# Designing an antibody against glutathione-dependent formaldehyde-activating enzyme

The target is glutathione-dependent formaldehyde-activating enzyme from Gammaproteobacteria: MNESISGQCHCGSIQWTATLPHKRALNCHCNMCRSLSGADYSSWIVIPSEQFSIMFGHEYVTEYQATESFSKSFCKKCGSTVNCINDDKFPNHIYITKGNVSTHFNIPAEIQVFTKFKADWVEVDKNIPIFN

The starting antibody Fv, numbered sequentially along each chain: VH: QVQLQQPGAELVKPGASVKLSCKASGYTYDYAFMHWVKQRPGRGLEWIGRIIPFSEDTAYNEKFKSKATLQVDKPSSTAYMQLSSLTSEDSAVYYCARWMLIDGLLNLYWGQGTTLTVSS VL: QAVVTQESALTTSPGETVTLTCRSSTGAVTKKYNANWVQEKPDHLFTGLIGGTKNRIPGVPARFSGSLIGDKAALTITGGQTEDEAIYFCALISADHMVFGGGTKLTVL

This is the structural model for those sequences.
């Protein structure tokens, strides 16, 4: 049986679903991820694009092109991130921020990347493999 | 099971206001849309507006923007629609309907409707 | 603004397949809006059948399916039954707007 997860922006205008399985779950400590989120690091679930659907609120989705290959989509009404695309790493995939998922699920990070750039106060989980 | 409970009927005088209720039960998730729909005989269904209970964000059909006000009371899980300056044209059946994602699946629930009669 | 058009009436027989359509005056159903199908039976009994254009609502019989045919949304009843006699409304829905079609009266003889 295919499991599904769902989430929404803070104001609820944008609501989405994604079917499992995911391609990758990762924590990214790079300067771009920290800057784009304003958080200590970004925790991502990478899903093939065809498994992700915006059910409501496509008209509120706004895109910011951070680099030639990386873009962030967010709600123009409340600012919440909807997804990101990273064509250099996973073409035809969507990055979902785990914090926006409202469904109960257990998909722990499988890898962590760019830990050289982690915030000084962050302790990384030594049991999670590091890739760069 | 999700249920939407509406009073069966309301009788009001022209020029008055009325507040129609829709009590939801059997759910804990407030991001679902709550829609309000008007039905008159031979006139089909007209969308009035919707509210998102968590944020209280509202959107209205332009035709009803000066007629209807949507509100929620989160502790009681009850949505309200106030209709103002009632005329005989407001006599209709009014439904609440709820679109919600449960475990990634879209669900649709429909109230049984409140029959509003505007009469002297 | 947008006008949603449905067949006013259709007749079918038990066991037959029938398709109801839903067209927006502005053309494309899938861009901003998704199609939802709602069944009305006597005494104002409304039941949601299809949401998100293609997604069968949980608990709805498998004979009901939603699809796109060109620029139209479609509700197909495969192997229709006598209890399927009802009025079927199409609604085109976005996060902040909804427009109903006029409804299709389906008669099953």
């Amino acid at each position: 049986m295919n499991e599904s997860i769902s989430g929404q922006c803070h104001c609820g205008s944008i609501q989405w679903t994604a079917t499992l399985p995911h391609k990758r779950a990762l924590n990214c400590h790079c300067n771009m991820c920290r800057s784009l989120s304003g958080a200590d690091y970004s925790s991502w679930i990478v899903i093939p694009s065809e498994q992700f659907s915006i059910m409501f609120g496509h008209e509120y989705v706004t895109e910011y092109q951070a680099t030639e290959s990386f873009s962030k989509s967010f709600c123009k009404k409340c600012g919440s991130t909807v997804n990101c695309i990273n064509d250099d790493k996973f073409p035809n995939h969507i990055y979902i921020t785990k914090g926006n998922v409202s469904t109960h699920f257990n998909i722990p990070a499988e890898i962590q990347v760019f830990t050289k750039f982690k915030a000084d106060w962050v302790e990384v989980d030594k049991n999670i493999p590091i890739f760069n | 099971q999700v249920q939407l409970q509406q009073p069966g009927a309301e009788l009001v005088k022209p020029g008055a206001s009325v507040k129609l209720s829709c009590k939801a039960s059997g759910y804990t998730y407030d991001y679902a849309f709550m829609h309000w729909v008007k039905q008159r005989p031979g006139r089909g269904l007209e969308w009035i507006g919707r509210i998102i209970p968590f944020s209280e964000d509202t959107a209205y059909n332009e035709k009803f923007k000066s007629k209807a006000t949507l509100q929620v009371d989160k502790p009681s899980s009850t949505a309200y629609m106030q209709l103002s300056s009632l005329t005989s044209e407001d006599s209709a059946v009014y439904y609440c309907a709820r679109w919600m994602l449960i475990d990634g699946l879209l669900n649709l629930y429909w109230g049984q409707g409140t029959t509003l009669t505007v009469s002297s | 603004q947008a006008v949603v058009t449905q067949e006013s009436a259709l007749t079918t027989s038990p066991g037959e397949t029938v398709t109801l359509t839903c067209r927006s005056s502005t053309g494309a159903v899938t861009k901003k809006y998704n199609a939802n199908w709602v069944q009305e039976k006597p005494d104002h009994l409304f039941t949601g059948l299809i949401g998100g254009t293609k997604n069968r609502i949980p608990g709805v019989p498998a004979r009901f399916s939603g699809s796109l045919i060109g620029d139209k949304a479609a509700l197909t009843i495969t192997g229709g039954q006598t209890e399927d006699e009802a009025i079927y409304f199409c609604a085109l829905i976005s996060a902040d707007h909804m427009v109903f079609g006029g409804g299709t009266k389906l008669t099953v003889l």

All structures and binding effects here are computed, and none has been measured.

## The CDR3 loops

What does heavy-chain W99T + light-chain D96S do? Trp99 rests on the target's Phe56, while Asp96 hydrogen-bonds to target Tyr60 and sits near the negatively charged Glu59. Predicted affinity increases, and this mutant becomes the template. Thr99 only grazes Phe56, but Ser96 hydrogen-bonds to Glu59 and keeps contact with Tyr60. Relief of charge repulsion is a plausible reason, though either change could be responsible.

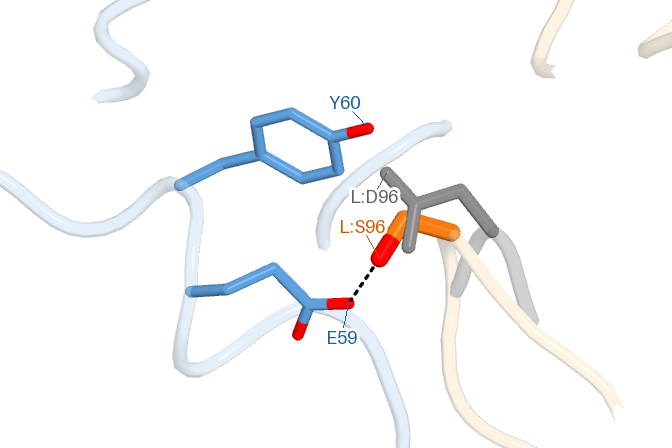
Light-chain D96S beside target Glu59 and Tyr60, with the old side chain gray, the new one orange and target residues blue. The close-ups each come from a single predicted structure, whose polar contacts are dashed; the text counts only contacts that most of the models share.

## Around the target's Cys11 loop

How does heavy-chain S55Y fare? Ser55, in CDR-H2, touches the target's Cys11 and hydrogen-bonds to its backbone. The mutant scores far below the template. No reliable complex is predicted, perhaps because a bulky ring cannot fit where the small hydroxyl meets the loop.

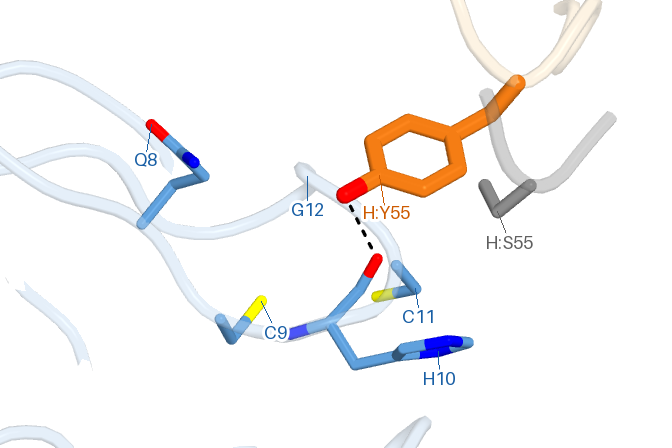
Heavy-chain S55Y with target residues Gln8 through Gly12.

What about heavy-chain F33H + I52F? Phe33, in CDR-H1, lies against target Phe56, and Ile52, in CDR-H2, against Gly12. Predicted affinity decreases. His33 leaves Phe56 to hydrogen-bond with the Gly12 backbone, and Phe52 spreads across Gln8, Cys11 and Gly12, while heavy-chain Tyr31 loses several contacts. Giving up the aromatic pairing may cost more than the additions return.

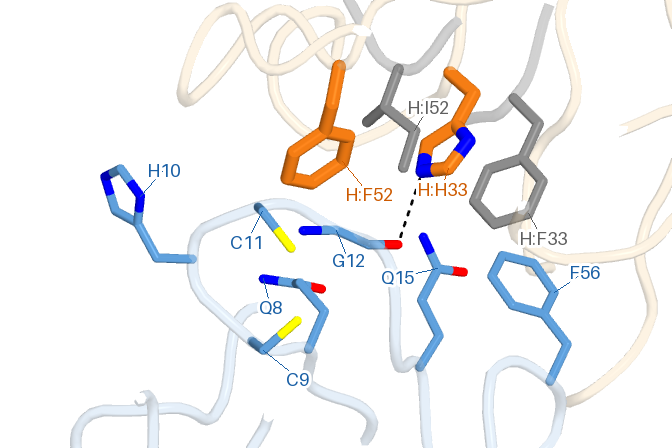
Heavy-chain F33H + I52F with the target's Gln8–Gly12 stretch, Gln15 and Phe56.

## The Met55–Phe56 strand and its surroundings

Is there room for heavy-chain R50I + light-chain N34I? Arg50 sits near the target's like-charged Lys77. Asn34, in CDR-L1, hydrogen-bonds to the backbone of target Met55 and touches Phe56. This pair scores far below the template, with no dependable binding arrangement. Isoleucine's side chain cannot make that hydrogen bond, but losing the arginine could matter as much.

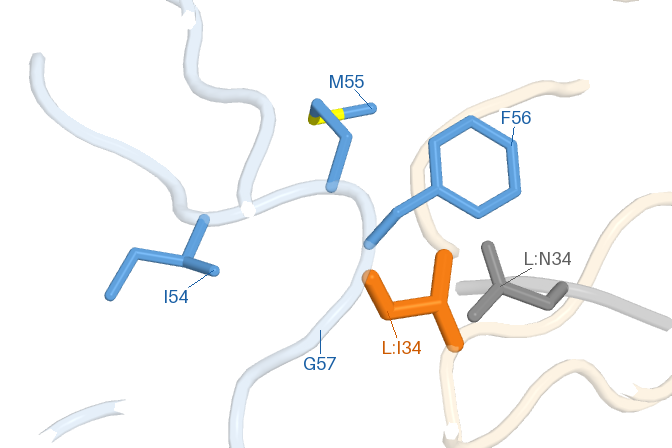
Light-chain N34I next to target Ile54, Met55, Phe56 and Gly57.

What happens with heavy-chain Y31H + L101K? Tyr31 covers target Gln8, Cys11 and Gly12, and Leu101, in CDR-H3, meets Gln15 and Met55. Predicted affinity falls. His31 no longer reaches Cys11, Lys101 merely brushes the target, and light-chain Asn34 loses its bond to Met55. A charged side chain is probably a poor replacement for leucine against methionine, though the smaller ring may contribute.

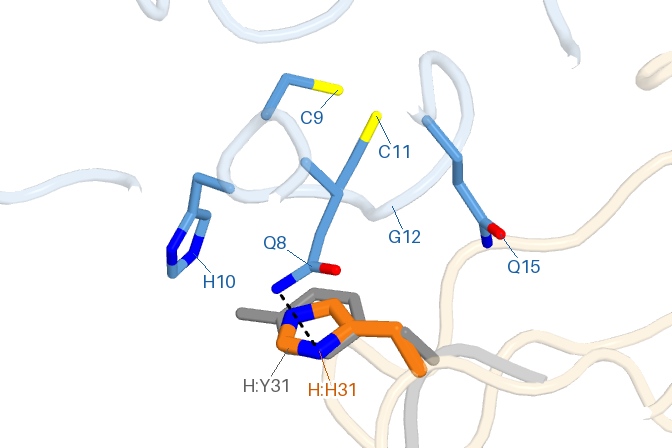
Heavy-chain Y31H with the target's Gln8–Gly12 stretch and Gln15.

Does light-chain I93L make a difference? Ile93, in CDR-L3, leans on the target's Phe56. The mutant scores about level with the template, which stays. Leu93 makes the same contact, as expected of a similar hydrophobic side chain, and a new hydrogen bond from heavy-chain Arg50 to target Ser13 brings no evident gain.

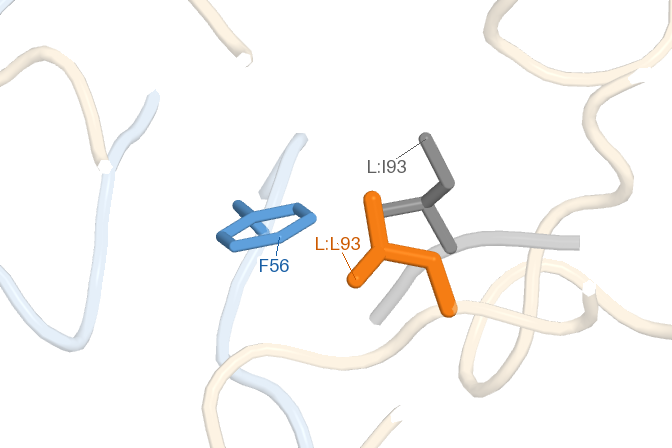
Light-chain I93L against target Phe56.

And heavy-chain G104T + light-chain I93K? Gly104, in CDR-H3, skims target Thr17 and Met55, while Ile93 touches Phe56. Predicted affinity decreases. Lys93 still reaches Phe56, but Thr104 finds no lasting partner, and heavy-chain Leu101 slips off Met55. Replacing the flexible glycine may reshape the loop, or the added charge may be unwelcome.

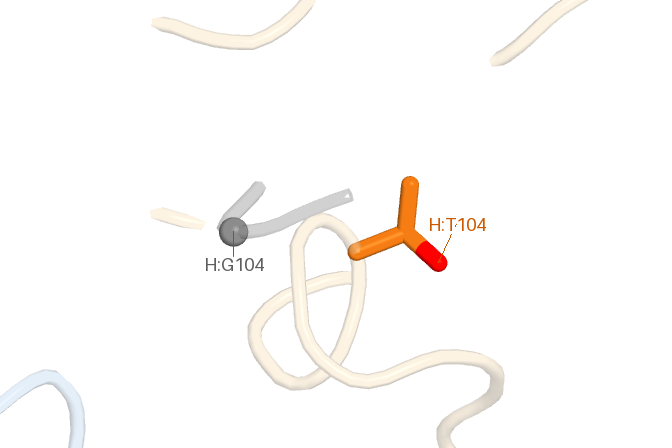
Heavy-chain G104T, with the old binder laid onto the new pose and no target residue close enough to draw.

How does light-chain I93Y compare, putting a ring where isoleucine meets target Phe56? It scores far below the template. Tyr93 keeps that contact, but light-chain Ser94 loses its hydrogen bond to target Glu59, and light-chain Ala95 leaves Phe56. The larger side chain likely pushes its CDR-L3 neighbors out of place.

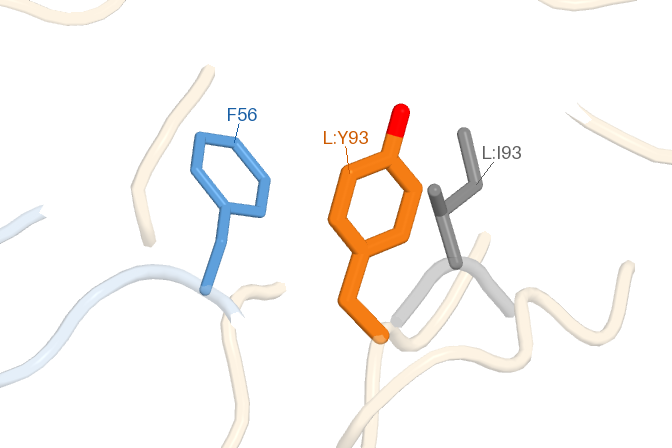
Light-chain I93Y against target Phe56.

## The heavy-chain face over Gly12 and Phe56

What comes of heavy-chain I52H + T99P? Ile52 rests on target Gly12, and Thr99 is only just in touch with Phe56. Predicted affinity drops sharply. The complex cannot be modelled with confidence, so contacts cannot tell us whether the polar ring or the rigid proline is responsible.

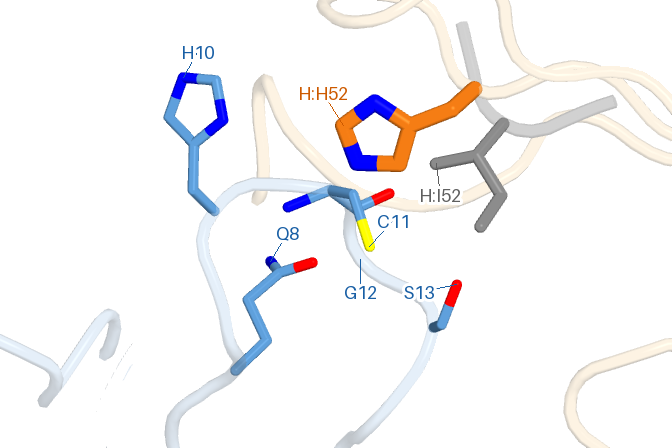
Heavy-chain I52H with target Gln8 and His10 through Ser13.

What if the pairing is heavy-chain T99P + L101I? Thr99 grazes target Phe56, and Leu101 contacts Gln15 and Met55. The mutant scores below the template. Both new residues settle on Phe56, and Ile101 keeps Met55, but light-chain Ala95 and Ser96 each lose an interaction with target Glu59. Closer packing in CDR-H3 may come at the expense of CDR-L3. A complex is still predicted, which casts suspicion on His52 in the previous mutant.

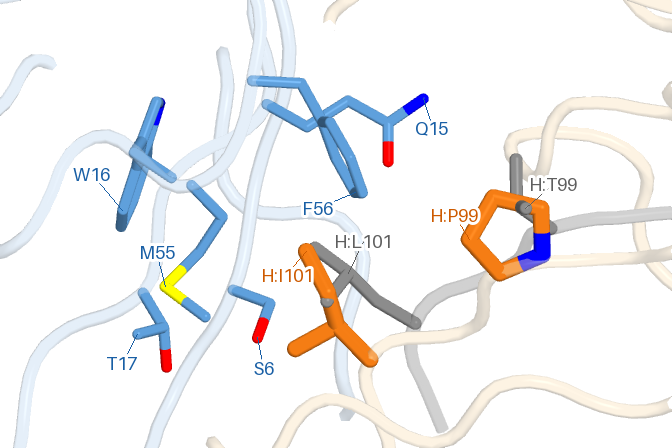
Heavy-chain T99P + L101I near target Gln15, Thr17, Met55 and Phe56.

Where does heavy-chain F33Q + L106F land? Phe33 and Leu106, the latter in CDR-H3, both press on the target's Phe56. It lands far below the template, without a trustworthy predicted structure. Glutamine removes an aromatic partner and phenylalanine adds bulk, and either could upset the fit.

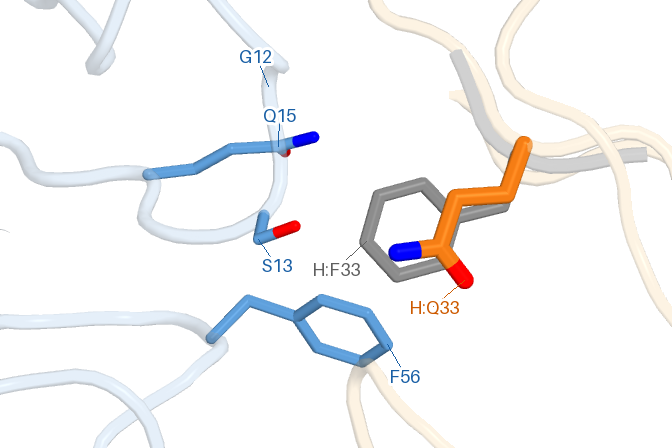
Heavy-chain F33Q with target Gly12, Ser13, Gln15 and Phe56.

What does heavy-chain R50A do alone, given that Arg50 lies near the target's positive Lys77? Predicted affinity decreases steeply. No convincing pose emerges, although a possible repulsion is gone. The contacts don't explain this, but arginine may support the surrounding loops, which would also fit the mutant carrying R50I.

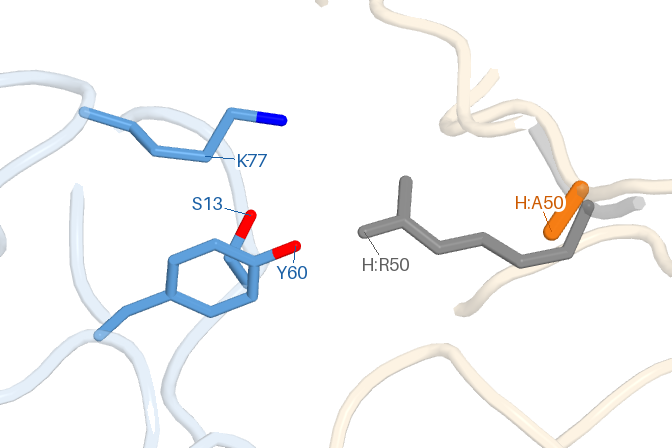
Heavy-chain R50A, laid onto the earlier design's pose, with target Ser13, Tyr60 and Lys77.

## Beside Phe56 and Gln8

What about light-chain I93E, which puts an acid where isoleucine touches target Phe56? This mutant scores above the template and replaces it. Glu93 still contacts Phe56, and heavy-chain Leu106 now reaches target Met55. No salt bridge to the target appears, and since every residue tried here touches Phe56, that contact cannot explain the gain.

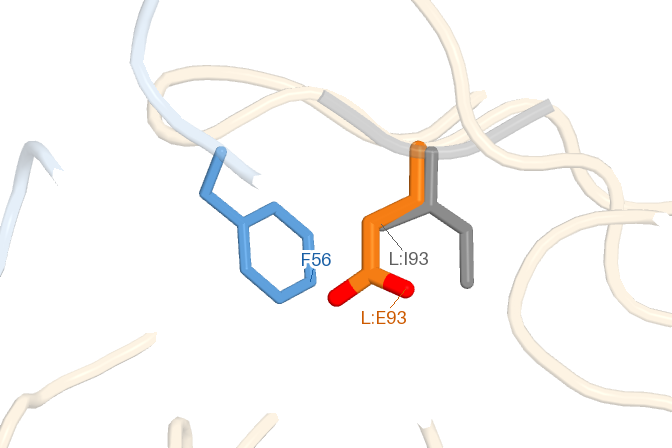
Light-chain I93E against target Phe56.

How does heavy-chain Y31S fare? Tyr31 spans target Gln8, Cys11 and Gly12, with hydrogen bonds to His10 and Gln15. Predicted affinity decreases. Ser31 touches only Gln15. Together with the mutant carrying Y31H, this suggests that the position benefits from tyrosine's reach.

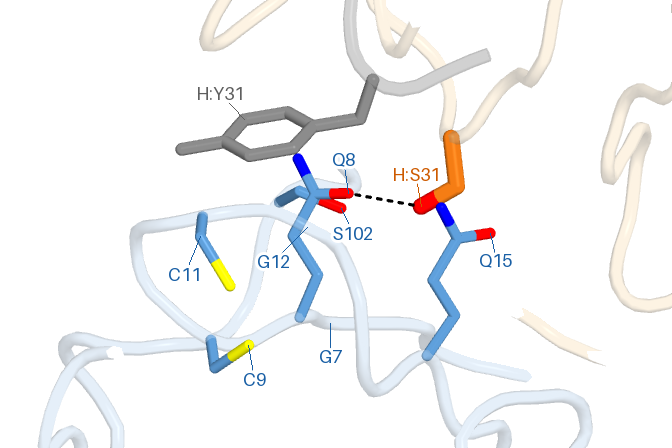
Heavy-chain Y31S with target residues including Gln8, Cys11, Gly12, Gln15 and Ser102.

What follows from heavy-chain I52Y + L106V? Ile52 touches only target Gly12, while Leu106 meets Met55 and Phe56. Predicted affinity increases, making this the new template. Tyr52 covers Gln8, Cys11 and Gly12, and heavy-chain Tyr31 shifts toward target Ser102. Val106 keeps both partners, and heavy-chain Leu101 gains Phe56. Broader loop coverage may help, but Phe52 covered the same residues in a lower-scoring mutant, so neither change can take sole credit.

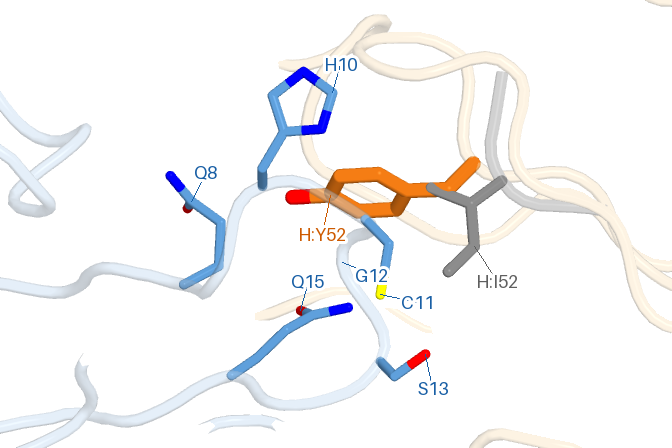
Heavy-chain I52Y with target Gln8, His10 through Ser13, and Gln15.

How does light-chain E93L play out, with Glu93 lying against target Phe56? It scores far below the template. Leu93 keeps that contact, yet heavy-chain Ser55 trades target Cys11 for His10, and heavy-chain Tyr31 loses Gln8. These distant shifts suggest that position 93 influences how the whole antibody sits.

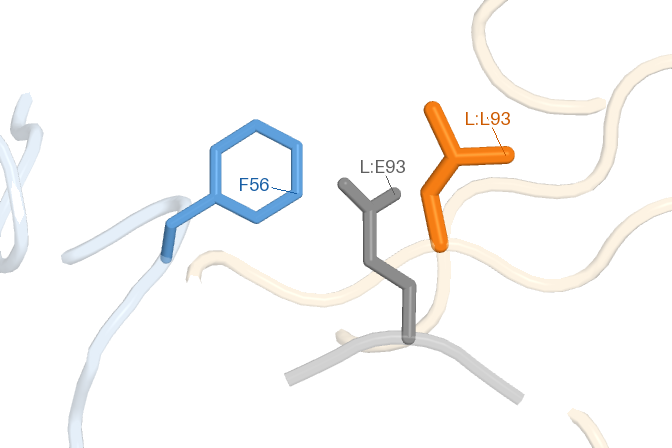
Light-chain E93L against target Phe56.

## What the target wants

The best design carries heavy-chain I52Y + W99T + L106V and light-chain I93E + D96S. It scores far above the start, with a confidently predicted interface: VH: QVQLQQPGAELVKPGASVKLSCKASGYTYDYAFMHWVKQRPGRGLEWIGRIYPFSEDTAYNEKFKSKATLQVDKPSSTAYMQLSSLTSEDSAVYYCARTMLIDGLVNLYWGQGTTLTVSS VL: QAVVTQESALTTSPGETVTLTCRSSTGAVTKKYNANWVQEKPDHLFTGLIGGTKNRIPGVPARFSGSLIGDKAALTITGGQTEDEAIYFCALESASHMVFGGGTKLTVL

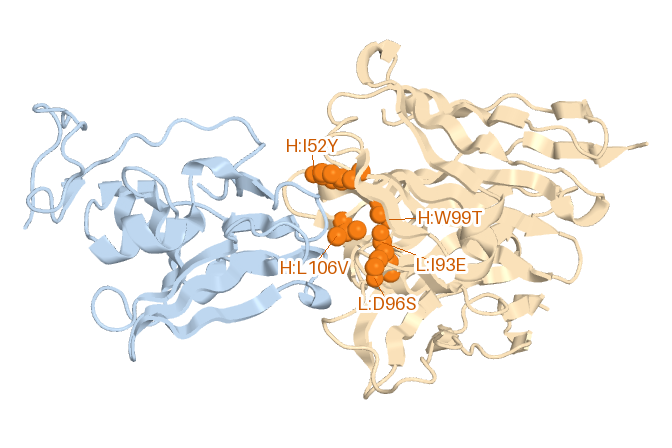
The final complex, with the target pale blue, the binder pale orange and side chains that differ from the start as orange spheres.

The predictions favor surrounding the target's Met55 and Phe56 with an aromatic heavy-chain Phe33 and modest side chains at heavy-chain 99, 101 and 106. Light-chain Asn34 supplies a hydrogen bond to the strand's backbone, and glutamate is the preferred residue tried at light-chain 93.

Along the target's Gln8–Gly12 stretch, they favor tyrosines at heavy-chain 31 and 52 and a small hydrogen-bonding Ser55, with heavy-chain Asp57 pairing with target Lys77. Near the target's helical Glu59 and Tyr60, they favor small, neutral residues at light-chain 94 to 96.

The clearest things to avoid are tyrosine at heavy-chain 55 or light-chain 93, leucine in place of light-chain Glu93, shrinking heavy-chain Tyr31, and removing heavy-chain Arg50, however awkward its charge looks. Polar replacements at heavy-chain 33 or 101 also look unfavorable, though they were tried only alongside other changes.